# Substitutions in a minibinder against a Cytophagia dCTP deaminase

One leucine, on a strand of the dUMP-forming dCTP deaminase from Cytophagia, offered a 78-residue minibinder both a hydrophobic side chain to lean on and a backbone to hydrogen-bond with.

Target sequence: MILSGLEIKKRHGKDIFIEPFDENRINPNSYNLRLHNELLIYNDHLLDMKQENKARRVVIPPEGFLMEPNRLYLGRTVEHTRTENLVPMLEGRSSVGRLGLFVHVTAGFGDVSFAGFWTLELFCVQPIKIYAGVDICQIYYHTLEGDYVPYRSGKYQHNEGIQPSLLFKDFQKDGYS

Starting binder: GERRRRLEREARRRAEVAVEWYLKEREVEGDSVDPAEYVEMWRNSVELQAPPDLDPEELGELFARRFDELLEEADRRR

Here is the predicted structure of the unmutated complex.
């Protein structure tokens, strides 16, 4: 079951927490999240999944930032979100996608009890000027059937900023899970 | 040395992309697309995105020269 926007509003402060919260960003079945002005770009063009790939910070200026096609930009939401007993989901907005700006959110299928800022994978097919503070994506909530194990200590829990890939840590395990 | 080679490679990569998109735009809108204005818009972004071991101003300057060179080369082939 997907919660309506009115239900998101009703539950805000109880088991849905979005900070900052503005009821004007509520949609019929979701809530719009804004793009923060911070981006990260990987320093190298060749990335290695077995290595920590260093990244650098870029700030979107007030006059806008020109994104290059075929280059990965990592961003984050302005809003910190937390939820209890619900599965948070992020989805792009059609208005954004129609400009050829893809907001990929593999972590958009959030675990129950996830708390933090959402890292966004941004990609464009044409040069596009982007601005901080725009409604870049939306969050919606599923109910969960059955008992579950809370997400309390995963790699990305309590993320305070943009988090580059931590995949290299999976290769540092000595064969146990 | 190695920093100079990295600077040249980075500038060339960015200029090739920028010229490609400039030429696509010019194909649609003709000569009304001002190449000087176009390259400056890209240069600002290139400088903001400069790798940490490269000086942004040096990169932007070399990028702009490469853009002009590539554009002149493209125009000679027409």
């Amino acid at each position: 079951m997907i919660l309506s926007g009115l239900e998101i509003k009703k539950r805000h402060g109880k088991d849905i927490f979005i900070e900052p919260f503005d009821e004007n960003r509520i949609n019929p079945n979701s809530y719009n999240l804004r793009l923060h002005n911070e981006l990260l770009i990987y320093n190298d063009h060749l990335l290695d999944m077995k290595q920590e790939n260093k990244a650098r910070r870029v700030v979107i200026p007030p006059e806008g930032f020109l994104m290059e096609p075929n280059r990965l930009y990592l961003g984050r939401t302005v809003e910190h979100t937390r939820t209890e007993n619900l599965v948070p989901m992020l989805e792009g907005r059609s208005s954004v996608g129609r400009l050829g700006l893809f907001v990929h959110v593999t972590a958009g299928f959030g675990d129950v009890s996830f708390a933090g800022f959402w890292t966004l994978e941004l990609f464009c097919v044409q040069p596009i000027k982007i601005y901080a503070g725009v409604d870049i994506c939306q969050i919606y909530y599923h109910t969960l059937e059955g008992d579950y194990v809370p997400y309390r200590s995963g790699k990305y829990q309590h993320n305070e900023g943009i988090q580059p890939s931590l995949l290299f840590k999976d290769f540092q395990k000595d064969g146990y899970s | 040395g190695e920093r100079r080679r990295r600077l040249e490679r980075e500038a060339r990569r960015r200029a090739e992309v920028a010229v490609e998109w400039y030429l696509k735009e010019r194909e649609v809108e003709g000569d009304s697309v001002d190449p000087a204005e176009y390259v400056e818009m890209w240069r600002n972004s290139v400088e903001l995105q400069a790798p940490p071991d490269l000086d942004p101003e040096e990169l932007g300057e070399l990028f702009a020269r490469r853009f002009d060179e590539l554009l002149e080369e493209a125009d000679r082939r027409r």

That leucine, target Leu66, met the binder's second helix, which also reached target Pro61, Phe65 and Tyr73. The first helix ran past target His45, Glu68 and Arg71 toward Pro69 and Pro127, while the loop after the second helix lay against target Asn43 and Arg56.

Every structure and outcome here reflects a computed picture of the interface, and none was measured in a laboratory. Each step modified the parent sequence, meaning the best design so far, and only improvements were carried forward.

## Step 1: arginine 14 to lysine, glutamate 57 to aspartate

Binder Arg14 formed a salt bridge with target Glu68 while sitting near the like-charged Arg71. Glu57, on the binder's third helix, had no lasting target contact. Shortening both brought a predicted gain, and the variant became the parent sequence.

Lys14 kept the same partners and Asp57 still had none. Binder Arg13 now lay near target Arg71, and binder Gln49 lost its hydrogen bond to that arginine and its packing against target Tyr73. These contacts did not explain the gain.

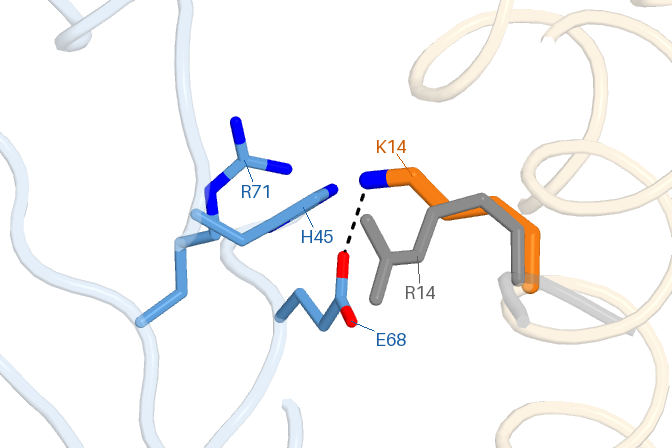
Arginine 14 to lysine, with the old side chain gray, the new one orange, and target His45, Glu68 and Arg71 blue. Only one of the repeated predictions is pictured each time, with dashes for its possible hydrogen bonds; a bond that most other predictions lack is treated as absent in the text.

## Step 2: arginine 13 to phenylalanine, lysine 14 to alanine

In the parent sequence, both first-helix residues formed salt bridges with target Glu68. The variant was predicted to bind far more weakly.

Phe13 rested against target His45, Ala14 found no steady partner, and binder Ala50 lost its backbone hydrogen bond to target Arg56. Removing both positive partners of the glutamate at once was a plausible cause.

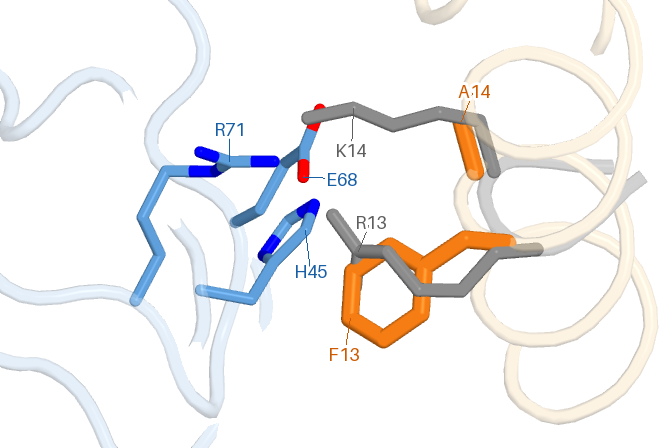
Arginine 13 to phenylalanine and lysine 14 to alanine, beside target His45, Glu68 and Arg71.

## Step 3: lysine 14 to leucine, proline 52 to lysine

Lys14 paired with target Glu68, and Pro52, in the binder's loop, lay against target Asn43 and Arg56. Predicted affinity was essentially unchanged, so the parent sequence stayed.

Leu14 only grazed target Glu63, and Lys52 had no regular contact. The binder sat differently, however, so the tie said little about either position in the original arrangement.

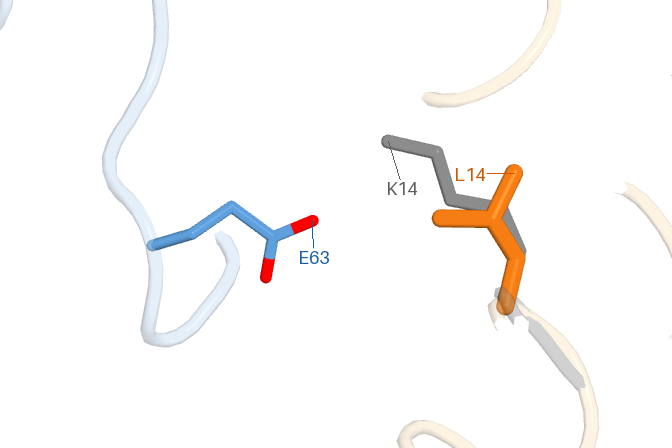
Lysine 14 to leucine near target Glu63, with the old binder overlaid on the new pose.

## Step 4: tryptophan 21 to alanine

Trp21, on the first helix, spread its rings against target Pro69, Gln126 and Pro127. Trimming it to alanine caused a large predicted loss.

Ala21 merely brushed Pro127. Proline rings stack well against aromatic faces, and a methyl group probably left most of this surface uncovered.

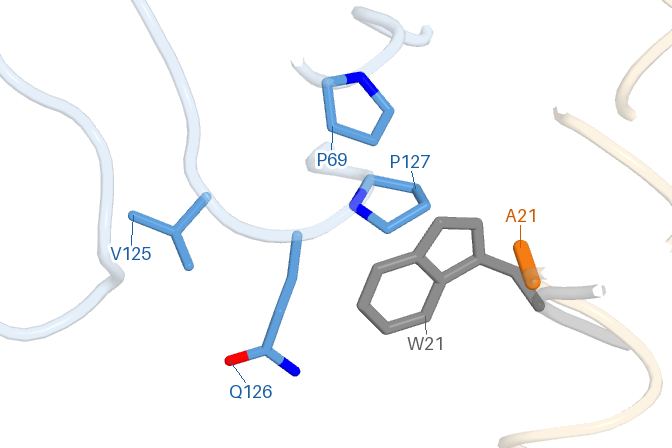
Tryptophan 21 to alanine, with target Pro69, Val125, Gln126 and Pro127.

## Step 5: tryptophan 21 to leucine

Leucine next replaced the same tryptophan at the target's proline patch. This design was far inferior by the score.

No reliable placement of the binder emerged, so new contacts could not be read. Hydrophobicity alone apparently could not replace a broad, flat ring system.

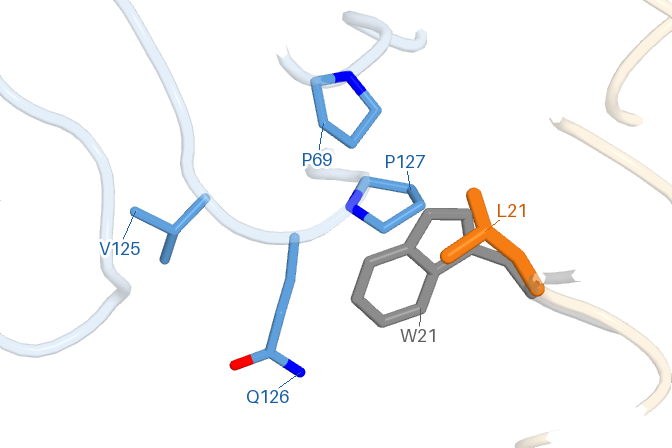
Tryptophan 21 to leucine, with target Pro69, Val125, Gln126 and Pro127.

## Step 6: methionine 41 to aspartate, proline 52 to tyrosine

Met41, on the second helix, leaned on target Leu66, while binder Pro52 touched target Asn43 and Arg56. With both replaced, predicted affinity was lower.

Asp41 formed a salt bridge with target Lys129. Tyr52 packed against target Asn43 and Lys54 and made a backbone hydrogen bond to the former. These additions may not have repaid the loss of hydrophobic cover on Leu66 or of proline's rigidity.

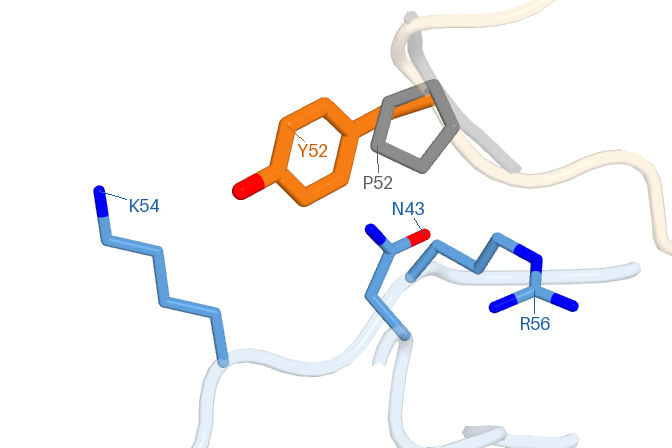
Proline 52 to tyrosine, beside target Asn43, Lys54 and Arg56.

## Step 7: arginine 13 to threonine, tryptophan 42 to phenylalanine

Binder Arg13 paired with target Glu68, and Trp42, on the second helix, spanned target Leu66, Glu68 and Pro127. The result was a predicted loss.

Thr13 made no lasting contact, and Phe42 retained Leu66 and Pro127 but not Glu68. The smaller ring may have filled the space less well, although neither substitution was tested alone.

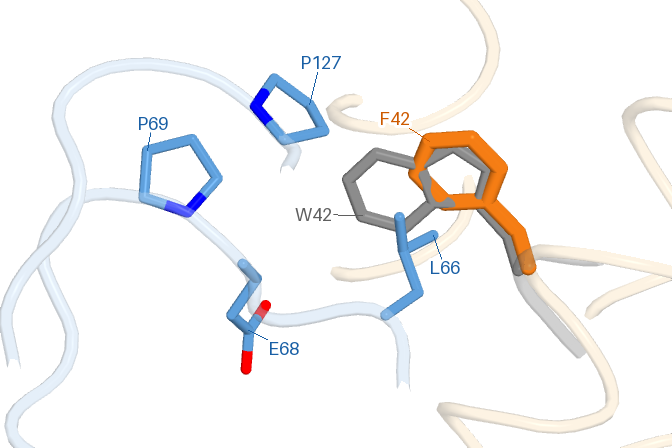
Tryptophan 42 to phenylalanine, among target Leu66, Glu68, Pro69 and Pro127.

## Step 8: glutamate 10 to alanine, serine 45 to asparagine

Glu10, on the first helix, hydrogen-bonded to target His45. Ser45, on the second, nestled against target Leu66 and hydrogen-bonded to its backbone. The variant was predicted to bind more weakly.

Asn45 kept both of serine's interactions, whereas Ala10 let go of the histidine. Either that missing bond or crowding by the larger asparagine could have been responsible.

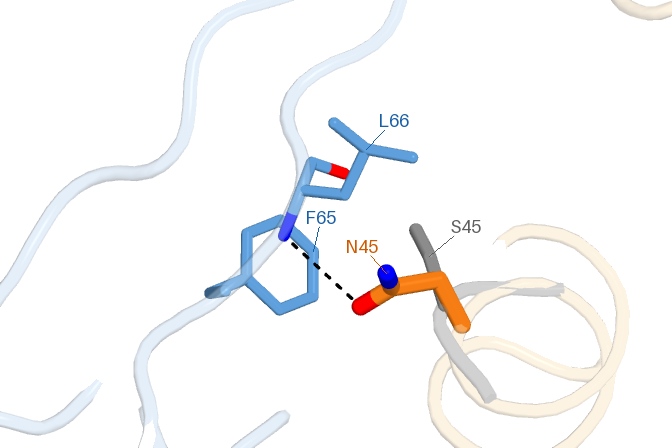
Serine 45 to asparagine, next to target Phe65 and Leu66.

## Step 9: arginine 13 to glutamate, tryptophan 21 to phenylalanine

These substitutions reversed a charge paired with target Glu68 and shrank the ring lying on target Pro69, Gln126 and Pro127. By the score, the design was inferior.

Phe21 still reached the same residues, consistent with an aromatic face suiting this patch. Glu13 had no steady partner, and binder Lys14 stopped packing against Glu68. Charge repulsion, a smaller ring surface or both may have contributed.

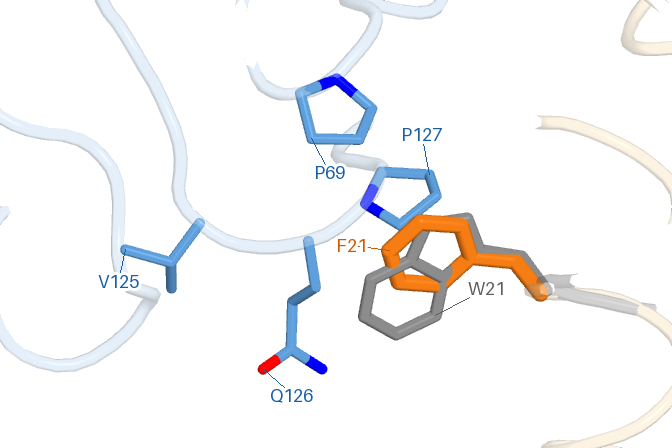
Tryptophan 21 to phenylalanine, with target Pro69, Val125, Gln126 and Pro127.

## Step 10: arginine 13 to asparagine

Binder Arg13 lay near opposite charges, target Glu68 and Arg71. Replacing it alone left predicted affinity about level, and the parent sequence was retained.

Asn13 had no persistent contact, but binder Gln49 gained a hydrogen bond to Glu68. That bond, with less repulsion from Arg71, may have offset the lost salt bridge.

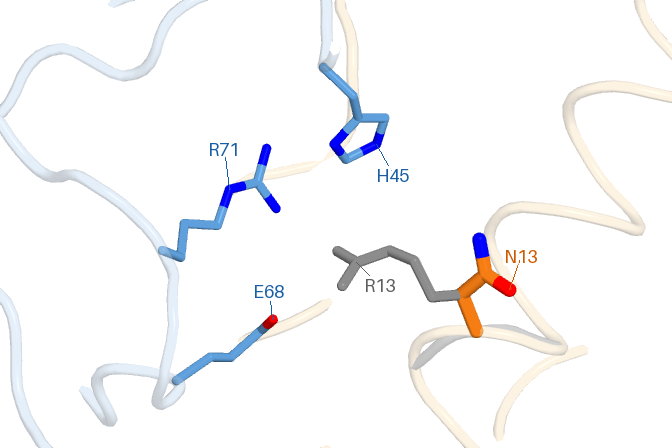
Arginine 13 to asparagine, near target His45, Glu68 and Arg71.

## Step 11: glutamate 10 to leucine, alanine 50 to leucine

Binder Glu10 hydrogen-bonded to target His45, and Ala50, in the loop, made a backbone hydrogen bond to target Arg56. The two leucines produced a predicted loss.

Leu50 preserved the backbone bond, while Leu10 lost the histidine. As in step 8, removing Glu10 was a possible cause, but the second substitution again prevented a firm assignment.

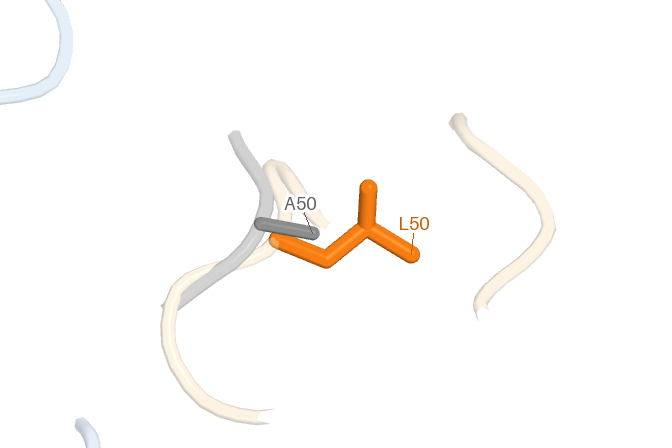
Alanine 50 to leucine, with no target residue close enough to draw.

## Step 12: methionine 41 to leucine, glutamine 49 to glutamate

Binder Met41 touched target Leu66. Gln49, ending the second helix, lay against target Ile41 and Phe65 and hydrogen-bonded to target Tyr73. The variant was predicted to bind more tightly and became the parent sequence.

Leu41 stayed on Leu66. Glu49 kept glutamine's contacts, adding a salt bridge with target Arg71 and a backbone hydrogen bond to target Arg56. A complementary charge in the same shape probably outweighed the nearness of target Glu68, though Leu41 may also have helped.

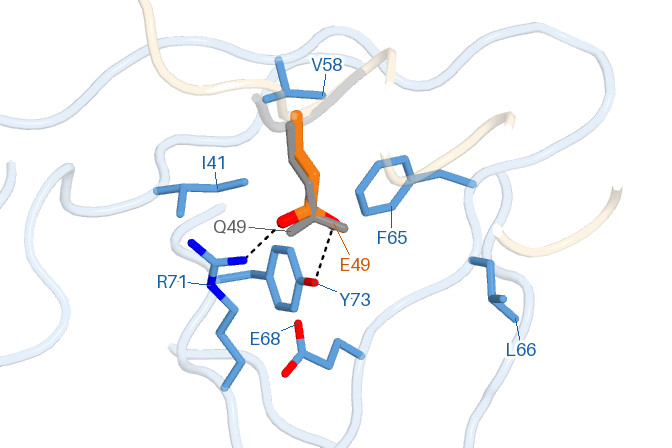
Glutamine 49 to glutamate, among target Ile41, Phe65, Glu68, Arg71 and Tyr73.

## Step 13: alanine 50 to tryptophan

Binder Ala50 engaged the target only through its backbone hydrogen bond to Arg56. With tryptophan there, predicted affinity was lower.

Trp50 lost that bond and found no replacement. Binder Pro51 left Arg56, and binder Glu49 gained a salt bridge to it but lost its bond to target Tyr73. The bulky ring seemed to unsettle the loop.

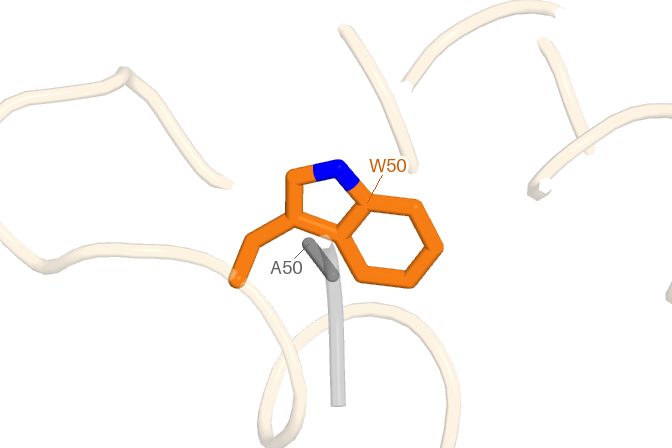
Alanine 50 to tryptophan, with no target residue within drawing range.

## Step 14: leucine 41 to lysine, asparagine 44 to glutamine

On the second helix, Leu41 covered target Leu66, while Asn44 had no regular partner. This pair was far inferior by the score.

Gln44 hydrogen-bonded to target Glu63, but Lys41 scarcely reached Leu66, and binder Glu49 lost its bond to target Tyr73. Together with step 6, this suggested that charge suited position 41 poorly, though both steps included another substitution.

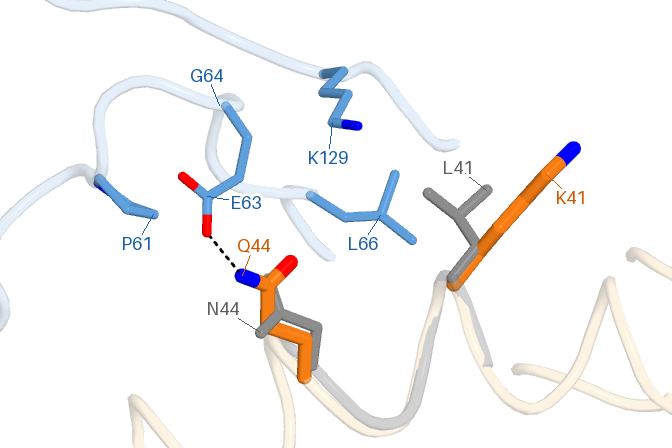
Leucine 41 to lysine and asparagine 44 to glutamine, near target Glu63, Leu66 and Lys129.

## Step 15: arginine 13 to leucine

In this parent sequence, Arg13 touched and hydrogen-bonded to target His45 as well as pairing with target Glu68. The leucine variant was predicted to bind more weakly.

Leu13 held none of those contacts, and packing by binder Lys14 and Glu49 also diminished. The contrast with asparagine in step 10 could reflect a preference for polarity, or arginine's larger role in this parent sequence.

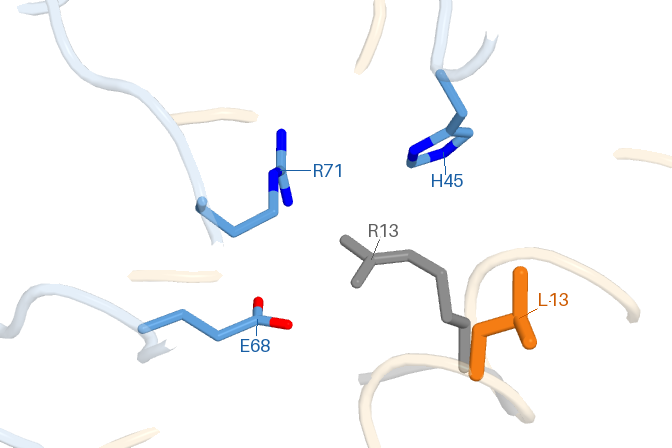
Arginine 13 to leucine, near target His45, Glu68 and Arg71.

## Step 16: serine 45 to tyrosine

Binder Ser45 sat close enough to the target strand to hydrogen-bond with the Leu66 backbone. A large predicted loss followed its replacement.

The binder adopted another pose, with Tyr45 against target Val58, Val59, Pro61 and Phe65 and the backbone bond gone. The ring probably could not fit where serine had been.

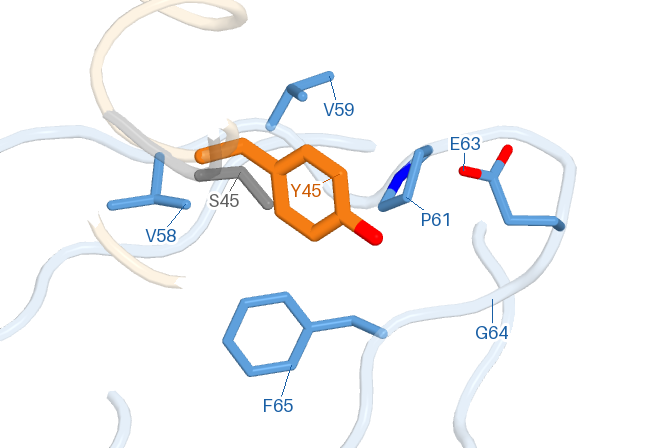
Serine 45 to tyrosine near target Val58, Val59, Pro61 and Phe65, with the old binder overlaid on the new pose.

## Step 17: aspartate 31 to glycine

Asp31, in the loop joining the binder's first two helices, had no lasting target contact. The glycine variant was superior by the score and became the parent sequence.

Gly31 likewise stayed clear of the target, although binder Leu41 gained packing against target Lys129. Glycine may have eased the turn between the helices, but the contacts offered no direct explanation.

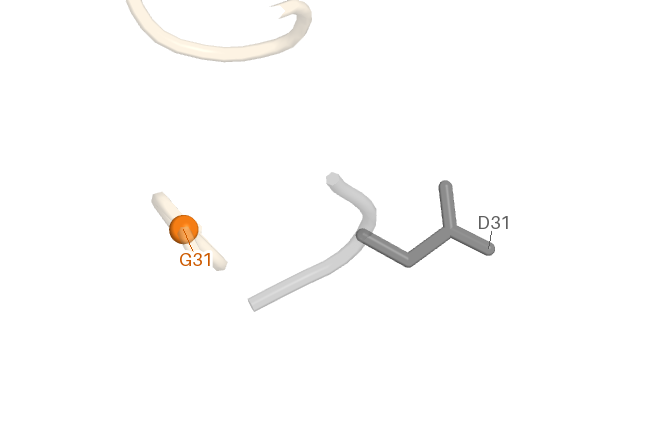
Aspartate 31 to glycine, with the old binder overlaid on the new pose and no target residue close enough to draw.

## Step 18: serine 45 to leucine, leucine 48 to phenylalanine

Binder Ser45 bonded to the backbone of target Leu66, and Leu48, a helical turn away, rested on target Pro61 and Phe65. With both enlarged, predicted affinity was far lower.

The binder could not be placed with confidence. Crowding and loss of the serine hydroxyl would fit step 16, but Phe48 might have contributed too.

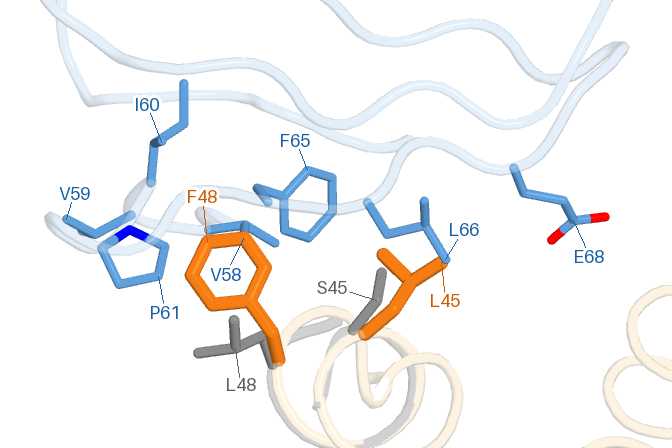
Serine 45 to leucine and leucine 48 to phenylalanine near target Pro61, Phe65 and Leu66, with the variant overlaid on the earlier pose.

## The resulting design and the target's preferences

The best design came from step 17 and was far superior to the start by the score, with a confidently predicted interface. It carried arginine 14 to lysine, aspartate 31 to glycine, methionine 41 to leucine, glutamine 49 to glutamate and glutamate 57 to aspartate.

Final binder: GERRRRLEREARRKAEVAVEWYLKEREVEGGSVDPAEYVELWRNSVELEAPPDLDPDELGELFARRFDELLEEADRRR

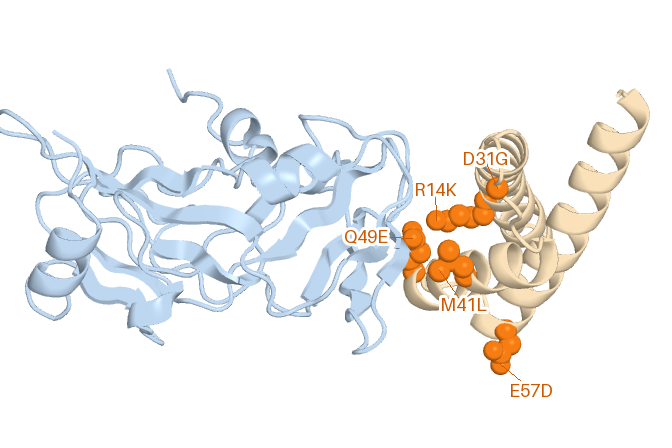
The final complex, with the target pale blue, the binder pale orange and side chains that differ from the start as orange spheres.

The predictions most clearly favored tryptophan at binder position 21, against target Pro69 and Pro127, and a small hydrogen-bonding serine at 45, against the backbone of target Leu66. Paired substitutions pointed less firmly to leucine at 41 and tryptophan at 42 around Leu66, and to glutamate at 49 facing target Arg71 and Tyr73. Binder Leu48 covered target Pro61 and Phe65 but was never varied alone.

Around that core, the predictions favored a polar residue at binder position 13, a positive charge at 13 or 14 for target Glu68, alanine at 50 beside target Arg56, and glycine at 31. They disfavored small or aliphatic residues at 21, bulk at 45 or 50 and, more tentatively, charge at 41 or removal of Glu10.